# Mutating a minibinder against a KaiC-like protein

Our target is a KaiC-like domain-containing protein from the Asgard group.

Target sequence: MHLNELVINTGGLYVPNWKAIFEDLKTSEQTFTVYLRYMQKDTLAKIINVRVFEVHDDYVKLENPSGFGILAYEDVLYLVIPKM

Starting binder sequence: DEEEEEEEEARREIIRIVRFLIRQMKEAAEEGNKRAVRYYYREIRWIINKASPDLSEELRRLLRRALRELGLD

Predicted starting complex, target first:
Amino acid sequence: MHLNELVINTGGLYVPNWKAIFEDLKTSEQTFTVYLRYMQKDTLAKIINVRVFEVHDDYVKLENPSGFGILAYEDVLYLVIPKM
Amino acid sequence: DEEEEEEEEARREIIRIVRFLIRQMKEAAEEGNKRAVRYYYREIRWIINKASPDLSEELRRLLRRALRELGLD
């Protein structure tokens, strides 16, 4: 099951409400995969098995056992959330 | 070999993602949400523009078919 996206009126520019999406993922403590807006040799960059550590207005801090990463919402293309 | 299998899986992933984005674009169009339609179209185009020639051609065919179904050309 993929995460449902919300429609946001941002003064004529549509963007998913990533802040709200990541807040929900933080609250539920779910692990997920993030696909990034970076592609090389038909391979889309992704960050697997992460969960939300902190949610901010225009970026999110994600964590896995190895450490933390910062990801701007502009760089998020797509999420995969494992079925429960 | 293992490298070829990984490359094929990566391409299948891209196709799955584009099909998902197309579904979202169609749903947005059904809701009359033109901003969302443009957003998903731009995301799909970004992928097409970064893909290798063969994959790009396949993705363009998928997008063109979806646009015809929506009357958007």
């Amino acid at each position: 099951m993929h995460l449902n996206e919300l429609v946001i009126n941002t003064g004529g520019l549509y963007v998913p409400n990533w802040k709200a999406i990541f807040e929900d993922l933080k609250t539920s403590e779910q692990t997920f995969t993030v696909y990034l807006r970076y592609m090389q040799k038909d391979t889309l960059a992704k960050i697997i098995n992460v969960r939300v550590f902190e949610v901010h207005d225009d970026y999110v801090k994600l964590e896995n056992p190895s450490g933390f990463g910062i990801l701007a919402y502009e760089d998020v293309l797509y999420l995969v959330i494992p079925k429960m | 070999d293992e490298e070829e299998e990984e490359e094929e899986e990566a391409r299948r992933e891209i196709i799955r993602i584009v099909r998902f984005l197309i579904r979202q674009m169609k749903e947005a169009a059904e809701e009359g949400n033109k901003r969302a339609v443009r957003y998903y179209y731009r995301e799909i185009r970004w992928i097409i523009n970064k893909a290798s020639p063969d994959l790009s051609e396949e993705l363009r065919r998928l997008l063109r078919r979806a646009l015809r179904e929506l009357g958007l050309d």

Every structure here is modelled rather than measured, so take each effect on binding as a prediction.

## Serine in place of Glu13, glutamine in place of Arg35, aspartate in place of Tyr39

On our binder, Glu13 hydrogen-bonds to target Tyr35 and forms a salt bridge with target Lys46. Our Arg35 grazes the target loop around Gly12, and our Tyr39 rests against that loop's Tyr14 and Pro16.

The result is a large predicted loss, with no reliable bound arrangement. Weakening contacts on two helices at once may be the cause.

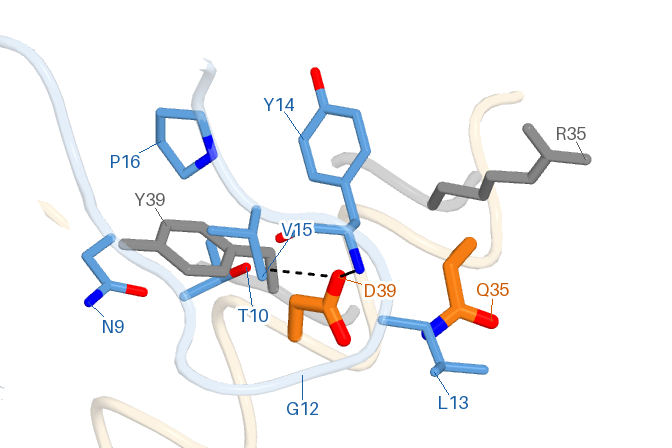
Aspartate in place of Tyr39 and glutamine in place of Arg35, with old side chains gray, new ones orange and target Asn9 through Pro16 blue. In every panel, a dashed line is a polar contact in that particular model; the text counts only contacts that most of the models share.

## Serine in place of Glu13, leucine in place of Glu31, proline in place of Glu43

Back on the starting design, Glu13 holds target Tyr35 and Lys46, while our Glu31 has no steady partner. Our Glu43 pairs with target Arg37 and touches target Leu77.

This mutant is predicted to be deleterious. The binder shifts, and although its Leu31 finds target Leu13, both salt bridges disappear. That loss may matter, as may proline's tendency to distort a helix.

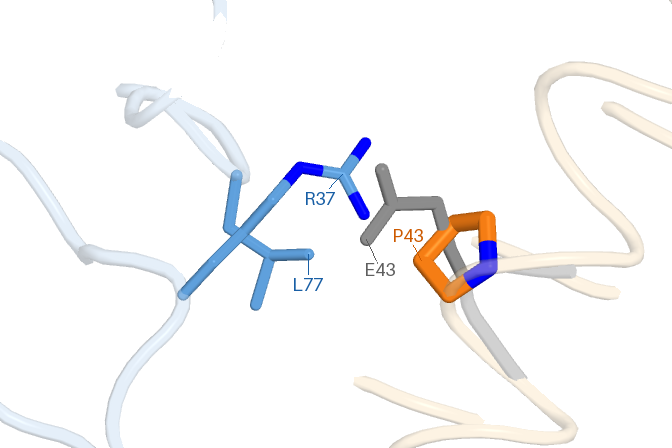
Proline in place of Glu43 near target Arg37 and Leu77, with the old binder overlaid on the new pose.

## Aspartate in place of Ala10, leucine in place of Phe20, histidine in place of Tyr40

Our Ala10 touches target Thr43, our Phe20 lies against target His2 and Tyr78, and our Tyr40 brushes target Tyr14.

We get a predicted loss. Asp10 adds a hydrogen bond to target Thr43, but Leu20 keeps only target Tyr78. Our Ile17 leaves that ring and our Glu43 loses its salt bridge, which perhaps outweighs the new contacts.

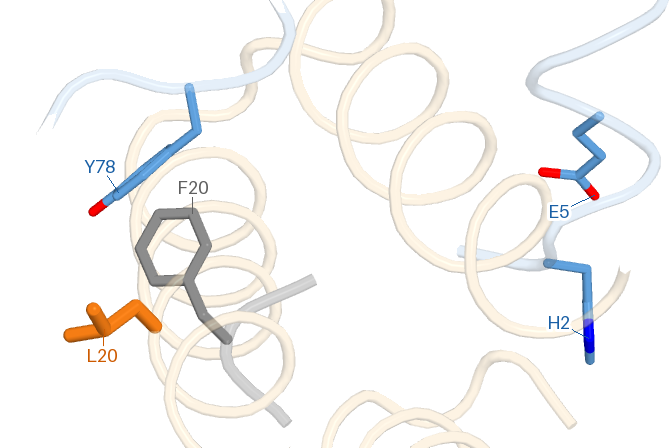
Leucine in place of Phe20, beside target His2, Glu5 and Tyr78.

## Tyrosine in place of Glu13, serine in place of Phe20, histidine in place of Ala51

Recall that Glu13 engages target Tyr35 and Lys46, and Phe20 target His2 and Tyr78. Ala51, in a binder loop, just reaches target Met39 and Asp42.

Together, these mutations are predicted to be strongly deleterious. No convincing complex emerges, so we cannot apportion the blame.

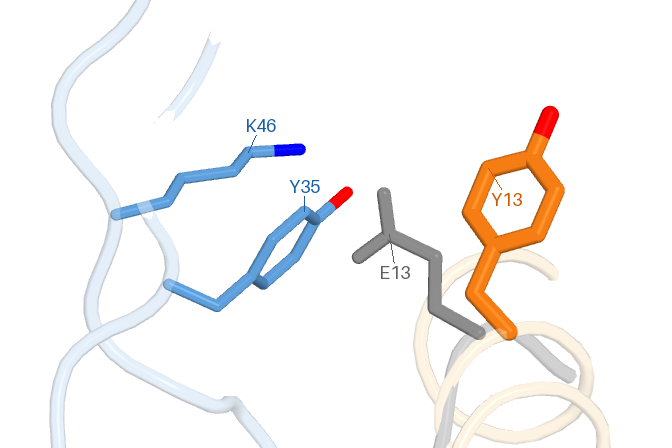
Tyrosine in place of Glu13 near target Tyr35 and Lys46, with the mutant overlaid on the earlier pose.

## Leucine in place of Glu31, methionine in place of Arg42, threonine in place of Trp46

On the binder, Glu31 makes no lasting contact and Arg42 skims target Leu13. Trp46 spreads across target Arg37, Tyr38, Met39 and Leu44.

The outcome is a predicted loss. The binder moves, and none of the new side chains holds the target steadily. Threonine is probably too small to cover the surface that tryptophan's rings occupy, though this mutant doesn't isolate it.

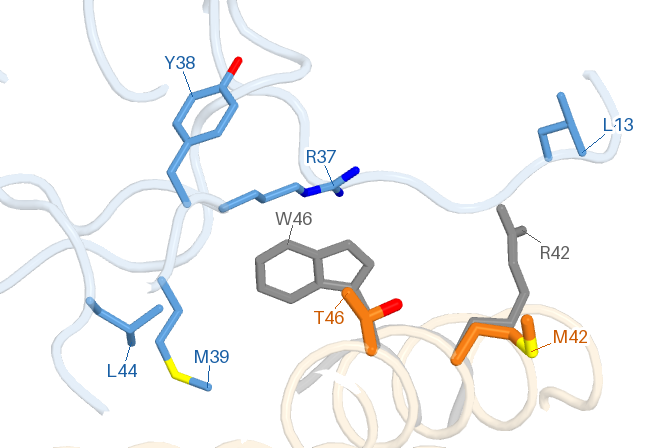
Threonine in place of Trp46 and methionine in place of Arg42, with target Leu13, Arg37, Tyr38, Met39 and Leu44.

## Glutamine in place of Arg35

Now take our Arg35 alone, in light contact with target Asn9, Thr10, Gly12 and Tyr14.

The mutation is predicted to be neutral, and we don't carry it forward. Gln35 settles against target Tyr14 as the binder shifts, suggesting that the positive charge here is dispensable.

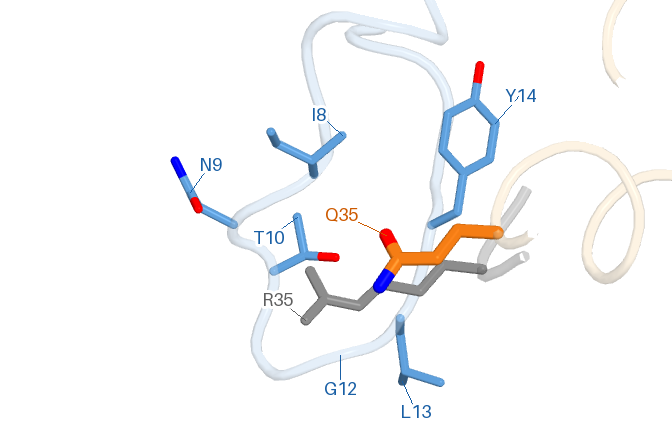
Glutamine in place of Arg35, beside target Asn9, Thr10, Gly12 and Tyr14.

## Threonine in place of Glu13, valine in place of Ile17, tyrosine in place of Ala51

Our Glu13 and Ile17 share target Tyr35, and reach target Lys46 and Tyr78 respectively. Our Ala51 borders target Met39 and Asp42.

Here the predicted loss is large, and the binder's placement becomes uncertain. Shorter side chains on the first helix could be responsible, as could a bulky ring in the loop.

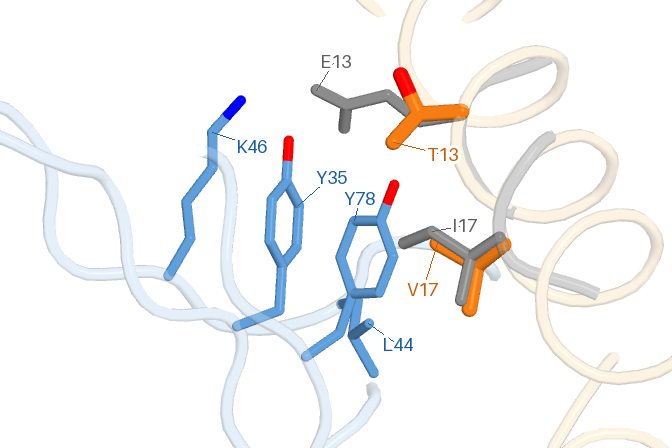
Valine in place of Ile17 and threonine in place of Glu13, overlaid on the earlier pose near target Tyr35, Lys46 and Tyr78.

## Leucine in place of Ala10, phenylalanine in place of Ile17, lysine in place of Tyr39

Binder Ala10 meets target Thr43, binder Ile17 meets target Tyr35 and Tyr78, and binder Tyr39 covers target Tyr14 and Pro16.

This combination is predicted to be severely deleterious. Without a trustworthy complex, we can only suspect crowding along the first helix or the missing ring on the second.

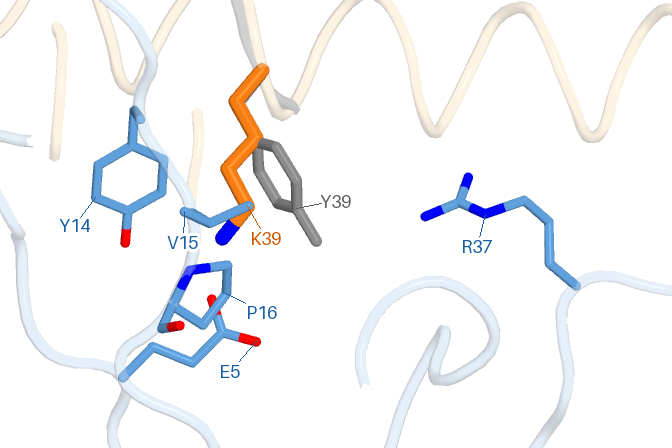
Lysine in place of Tyr39, overlaid on the earlier pose near target Tyr14, Pro16 and Arg37.

## Phenylalanine in place of Ile14, glutamate in place of Arg35, asparagine in place of Leu55

Our Ile14 and Leu55 both lean on target Asp42, with Ile14 also touching target Leu44. Our Arg35 skirts the target loop around Gly12.

A large predicted loss follows, leaving no dependable pose. One possibility is that the surface around target Asp42 needs the original aliphatic shapes.

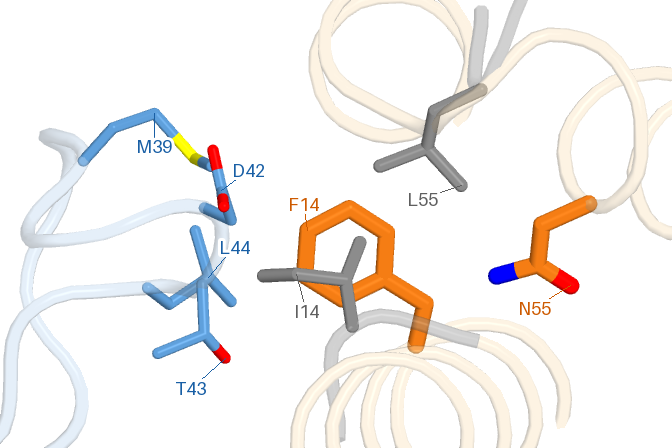
Phenylalanine in place of Ile14 and asparagine in place of Leu55, with target Met39, Asp42, Thr43 and Leu44.

## Isoleucine in place of Lys50

Lys50, at the end of our second helix, lies against target Met39.

Isoleucine is predicted to be deleterious. It still touches that methionine, but our Trp46 no longer does. A branched side chain may fit beside the tryptophan less easily than flexible lysine.

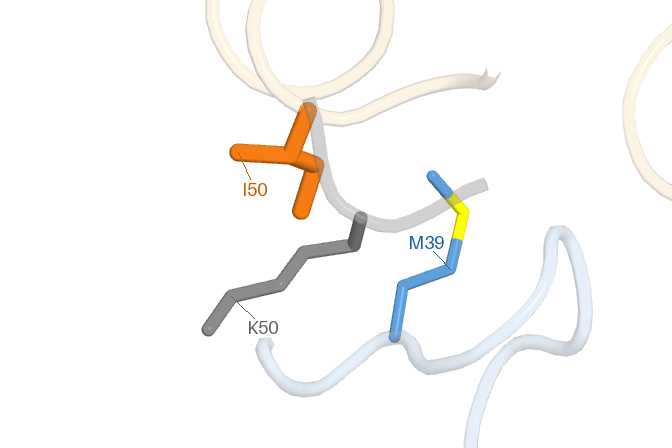
Isoleucine in place of Lys50, beside target Met39.

## Lysine in place of Ala10, tyrosine in place of Ile14, lysine in place of Phe20

Along our first helix, Ala10 touches target Thr43, Ile14 target Asp42 and Leu44, and Phe20 target His2 and Tyr78.

We see a large predicted loss and no credible docking. This again puts an aromatic ring at position 14, so crowding is plausible, but either lysine could contribute.

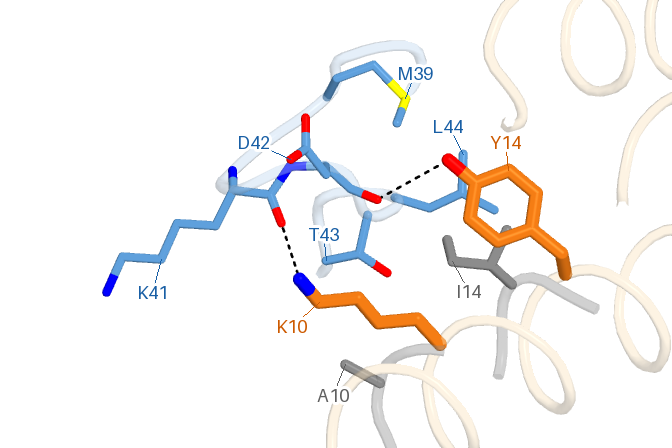
Tyrosine in place of Ile14 and lysine in place of Ala10, near target Met39 and Lys41 through Leu44.

## Lysine in place of Ala51

Our loop residue Ala51 makes only glancing contact with target Met39 and Asp42.

On its own, this mutation is predicted to be strongly deleterious, and the binder has no well-defined position. Histidine and tyrosine here also accompany large predicted losses, so I infer that there is little room. A faint contact need not mean a tolerant position.

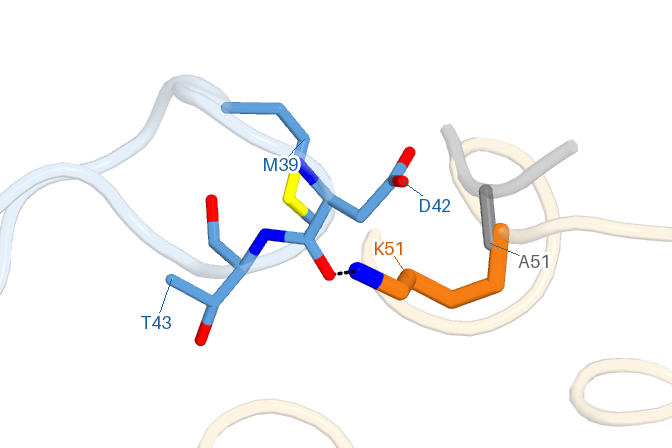
Lysine in place of Ala51, near target Met39, Asp42 and Thr43.

## Phenylalanine in place of Ile14, leucine in place of Tyr40, aspartate in place of Glu43

Our Ile14 sits against target Asp42 and Leu44, our Tyr40 grazes target Tyr14, and our Glu43 bridges to target Arg37.

The predicted loss is large, with no reliable structure to inspect. Every mutant with a ring at position 14 has fared this way, although always alongside other mutations. Aspartate may also be too short for the salt bridge.

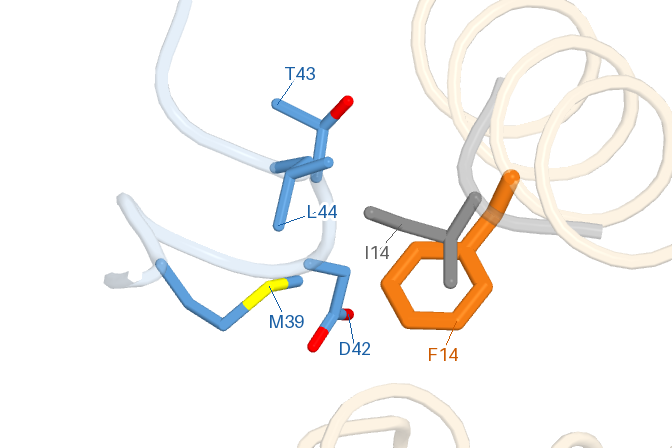
Phenylalanine in place of Ile14, among target Met39, Asp42, Thr43 and Leu44.

## Glutamine in place of Arg11, phenylalanine in place of Leu21, lysine in place of Ala36

Our Arg11 forms a salt bridge with target Asp42, our Leu21 has no steady partner, and our Ala36 touches target Tyr14.

This mutant brings a large predicted gain and becomes the running best. Gln11 holds target Asp42 through a hydrogen bond, Lys36 stays against target Tyr14, and Phe21 reaches target Leu77 and Tyr78. The ring plausibly covers hydrophobic surface that leucine leaves open, but we cannot credit it separately.

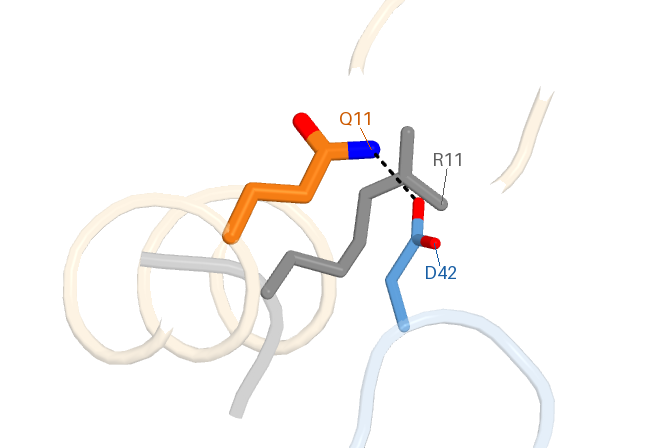
Glutamine in place of Arg11, beside target Asp42.

## Proline in place of Arg35

In the new running best, Arg35 rests on target Gly11 and Gly12.

Proline is predicted to be beneficial, and we carry it forward. It lies against target Gly12, Leu13 and Tyr14, while our Arg38 gains contact with target Asn9. Proline is often comfortable at the start of a helix, as here, and its compact ring probably fits this target loop closely.

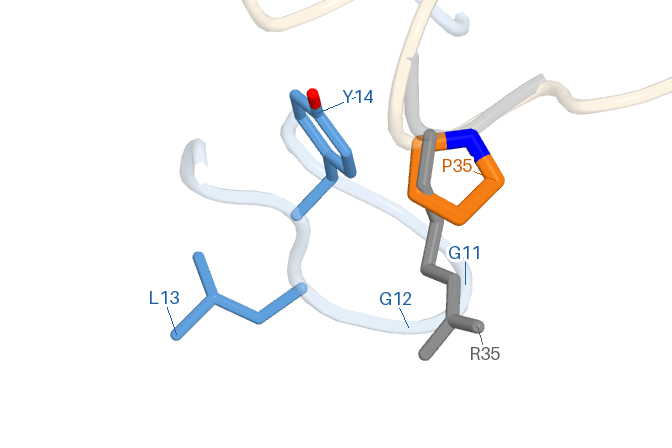
Proline in place of Arg35, with target Gly11 through Tyr14.

## Glycine in place of Ala10

Our Ala10 still sits against target Thr43.

Removing its methyl group is predicted to be neutral, so the running best keeps alanine. Gly10 only brushes target Asp42 and Thr43, and our Trp46 leaves target Met39. Our Ile14 picks up target Met39 and Asp42, which may compensate.

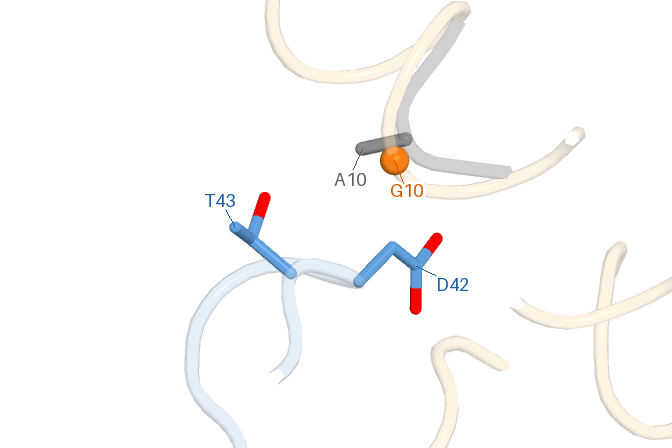
Glycine in place of Ala10, near target Asp42 and Thr43.

## Tyrosine in place of Lys36

Lys36, next to our proline, leans on target Tyr14.

The mutation produces a large predicted loss. Tyr36 keeps that contact, adds target Val7 and hydrogen-bonds to the backbone of target Glu5. But the binder shifts: its Lys34 leaves target Met1, and its Val37 and Arg38 leave target Leu6. Accommodating the ring apparently costs the neighboring residues their fit.

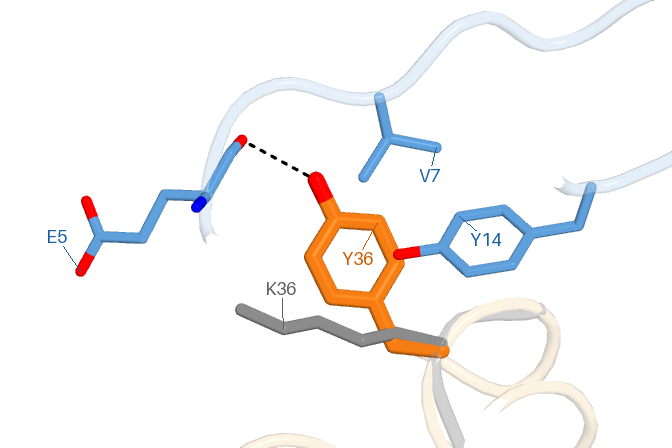
Tyrosine in place of Lys36 near target Glu5, Val7 and Tyr14, with the old binder overlaid on the new pose.

## Aspartate in place of Phe20, lysine in place of Arg42, leucine in place of Ile47

In the running best, Phe20 touches target Tyr78, Arg42 hydrogen-bonds to the backbone of target Val7, and Ile47 skims target Met39 and Leu77.

We get a predicted gain, making this mutant the running best. Asp20 touches and hydrogen-bonds to target Tyr78, Leu47 reaches target Leu44, and Lys42 merely grazes target Leu6. Our Ile14 gains target Met39 and Asp42, while our Trp46 trades target Met39 for Leu77. The new hydrogen bond and the hydrophobic repacking may both help.

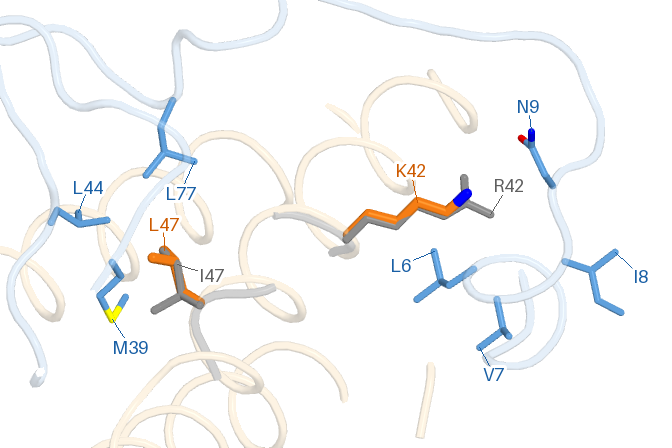
Leucine in place of Ile47 and lysine in place of Arg42, with target Leu6, Val7, Met39, Leu44 and Leu77.

## Leucine in place of Ile17, tyrosine in place of Lys34, arginine in place of Lys42

Our Ile17 spans target Tyr35 and Tyr78, our Lys34 touches target Met1, and our Lys42 brushes target Leu6.

These mutations are predicted to be strongly deleterious, and we leave them behind. Leu17 retains only target Tyr78, Tyr34 meets target Leu6, and Arg42 finds no steady partner. The binder shifts, pulling its Gln11 off target Asp42 and its Ile14 off target Met39. A poorly seated first helix is a likely explanation.

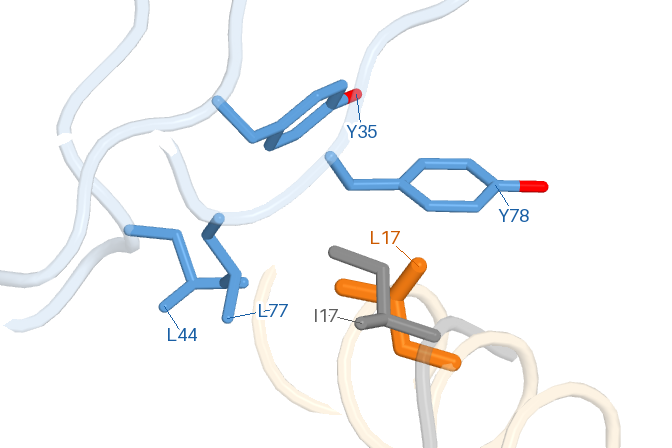
Leucine in place of Ile17, among target Tyr35, Leu44, Leu77 and Tyr78.

## The resulting design and what the predictions favor

The best design overall carries Gln11, Asp20, Phe21, Pro35, Lys36, Lys42 and Leu47. It shows a large predicted gain over the start, with a confidently modelled interface.

Final sequence: DEEEEEEEEAQREIIRIVRDFIRQMKEAAEEGNKPKVRYYYKEIRWLINKASPDLSEELRRLLRRALRELGLD

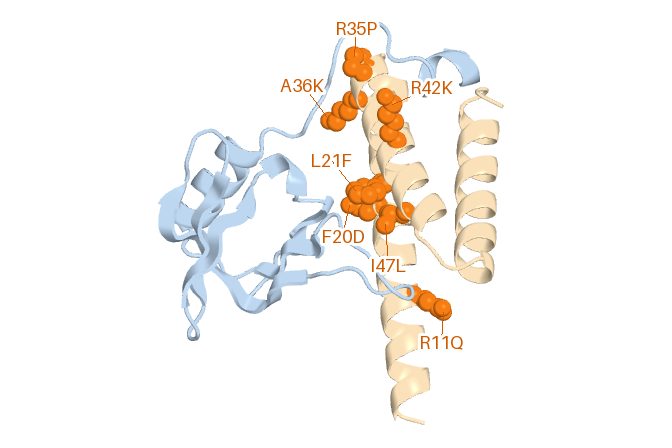
The whole final complex, with the target pale blue, the binder pale orange and side chains that differ from the start as orange spheres.

So what does this target want? On the binder's first helix, the predictions favor glutamate at 13 for target Tyr35 and Lys46, and isoleucines at 14 and 17 for target Leu44, Tyr35 and Tyr78. They also favor hydrogen-bonding side chains at 11 and 20, facing target Asp42 and Tyr78, and an aromatic ring at 21 over target Leu77 and Tyr78, though those choices are supported only in combination with other mutations.

On the second helix, they favor proline at 35, lysine at 36 and tyrosine at 39 around target Tyr14, with our Arg38 hydrogen-bonding to the target's backbone. Further along, they favor glutamate at 43 opposite target Arg37, then a broad tryptophan at 46, leucine at 47 and flexible lysine at 50 for the patch around target Met39 and Leu44.

The predictions argue against enlarging binder Ala51, and against tyrosine at 36 or isoleucine at 50. Less certainly, because other mutations come along, they also discourage an aromatic ring at 14 and the replacement of binder Glu13, Ile17, Tyr39, Glu43 or Trp46.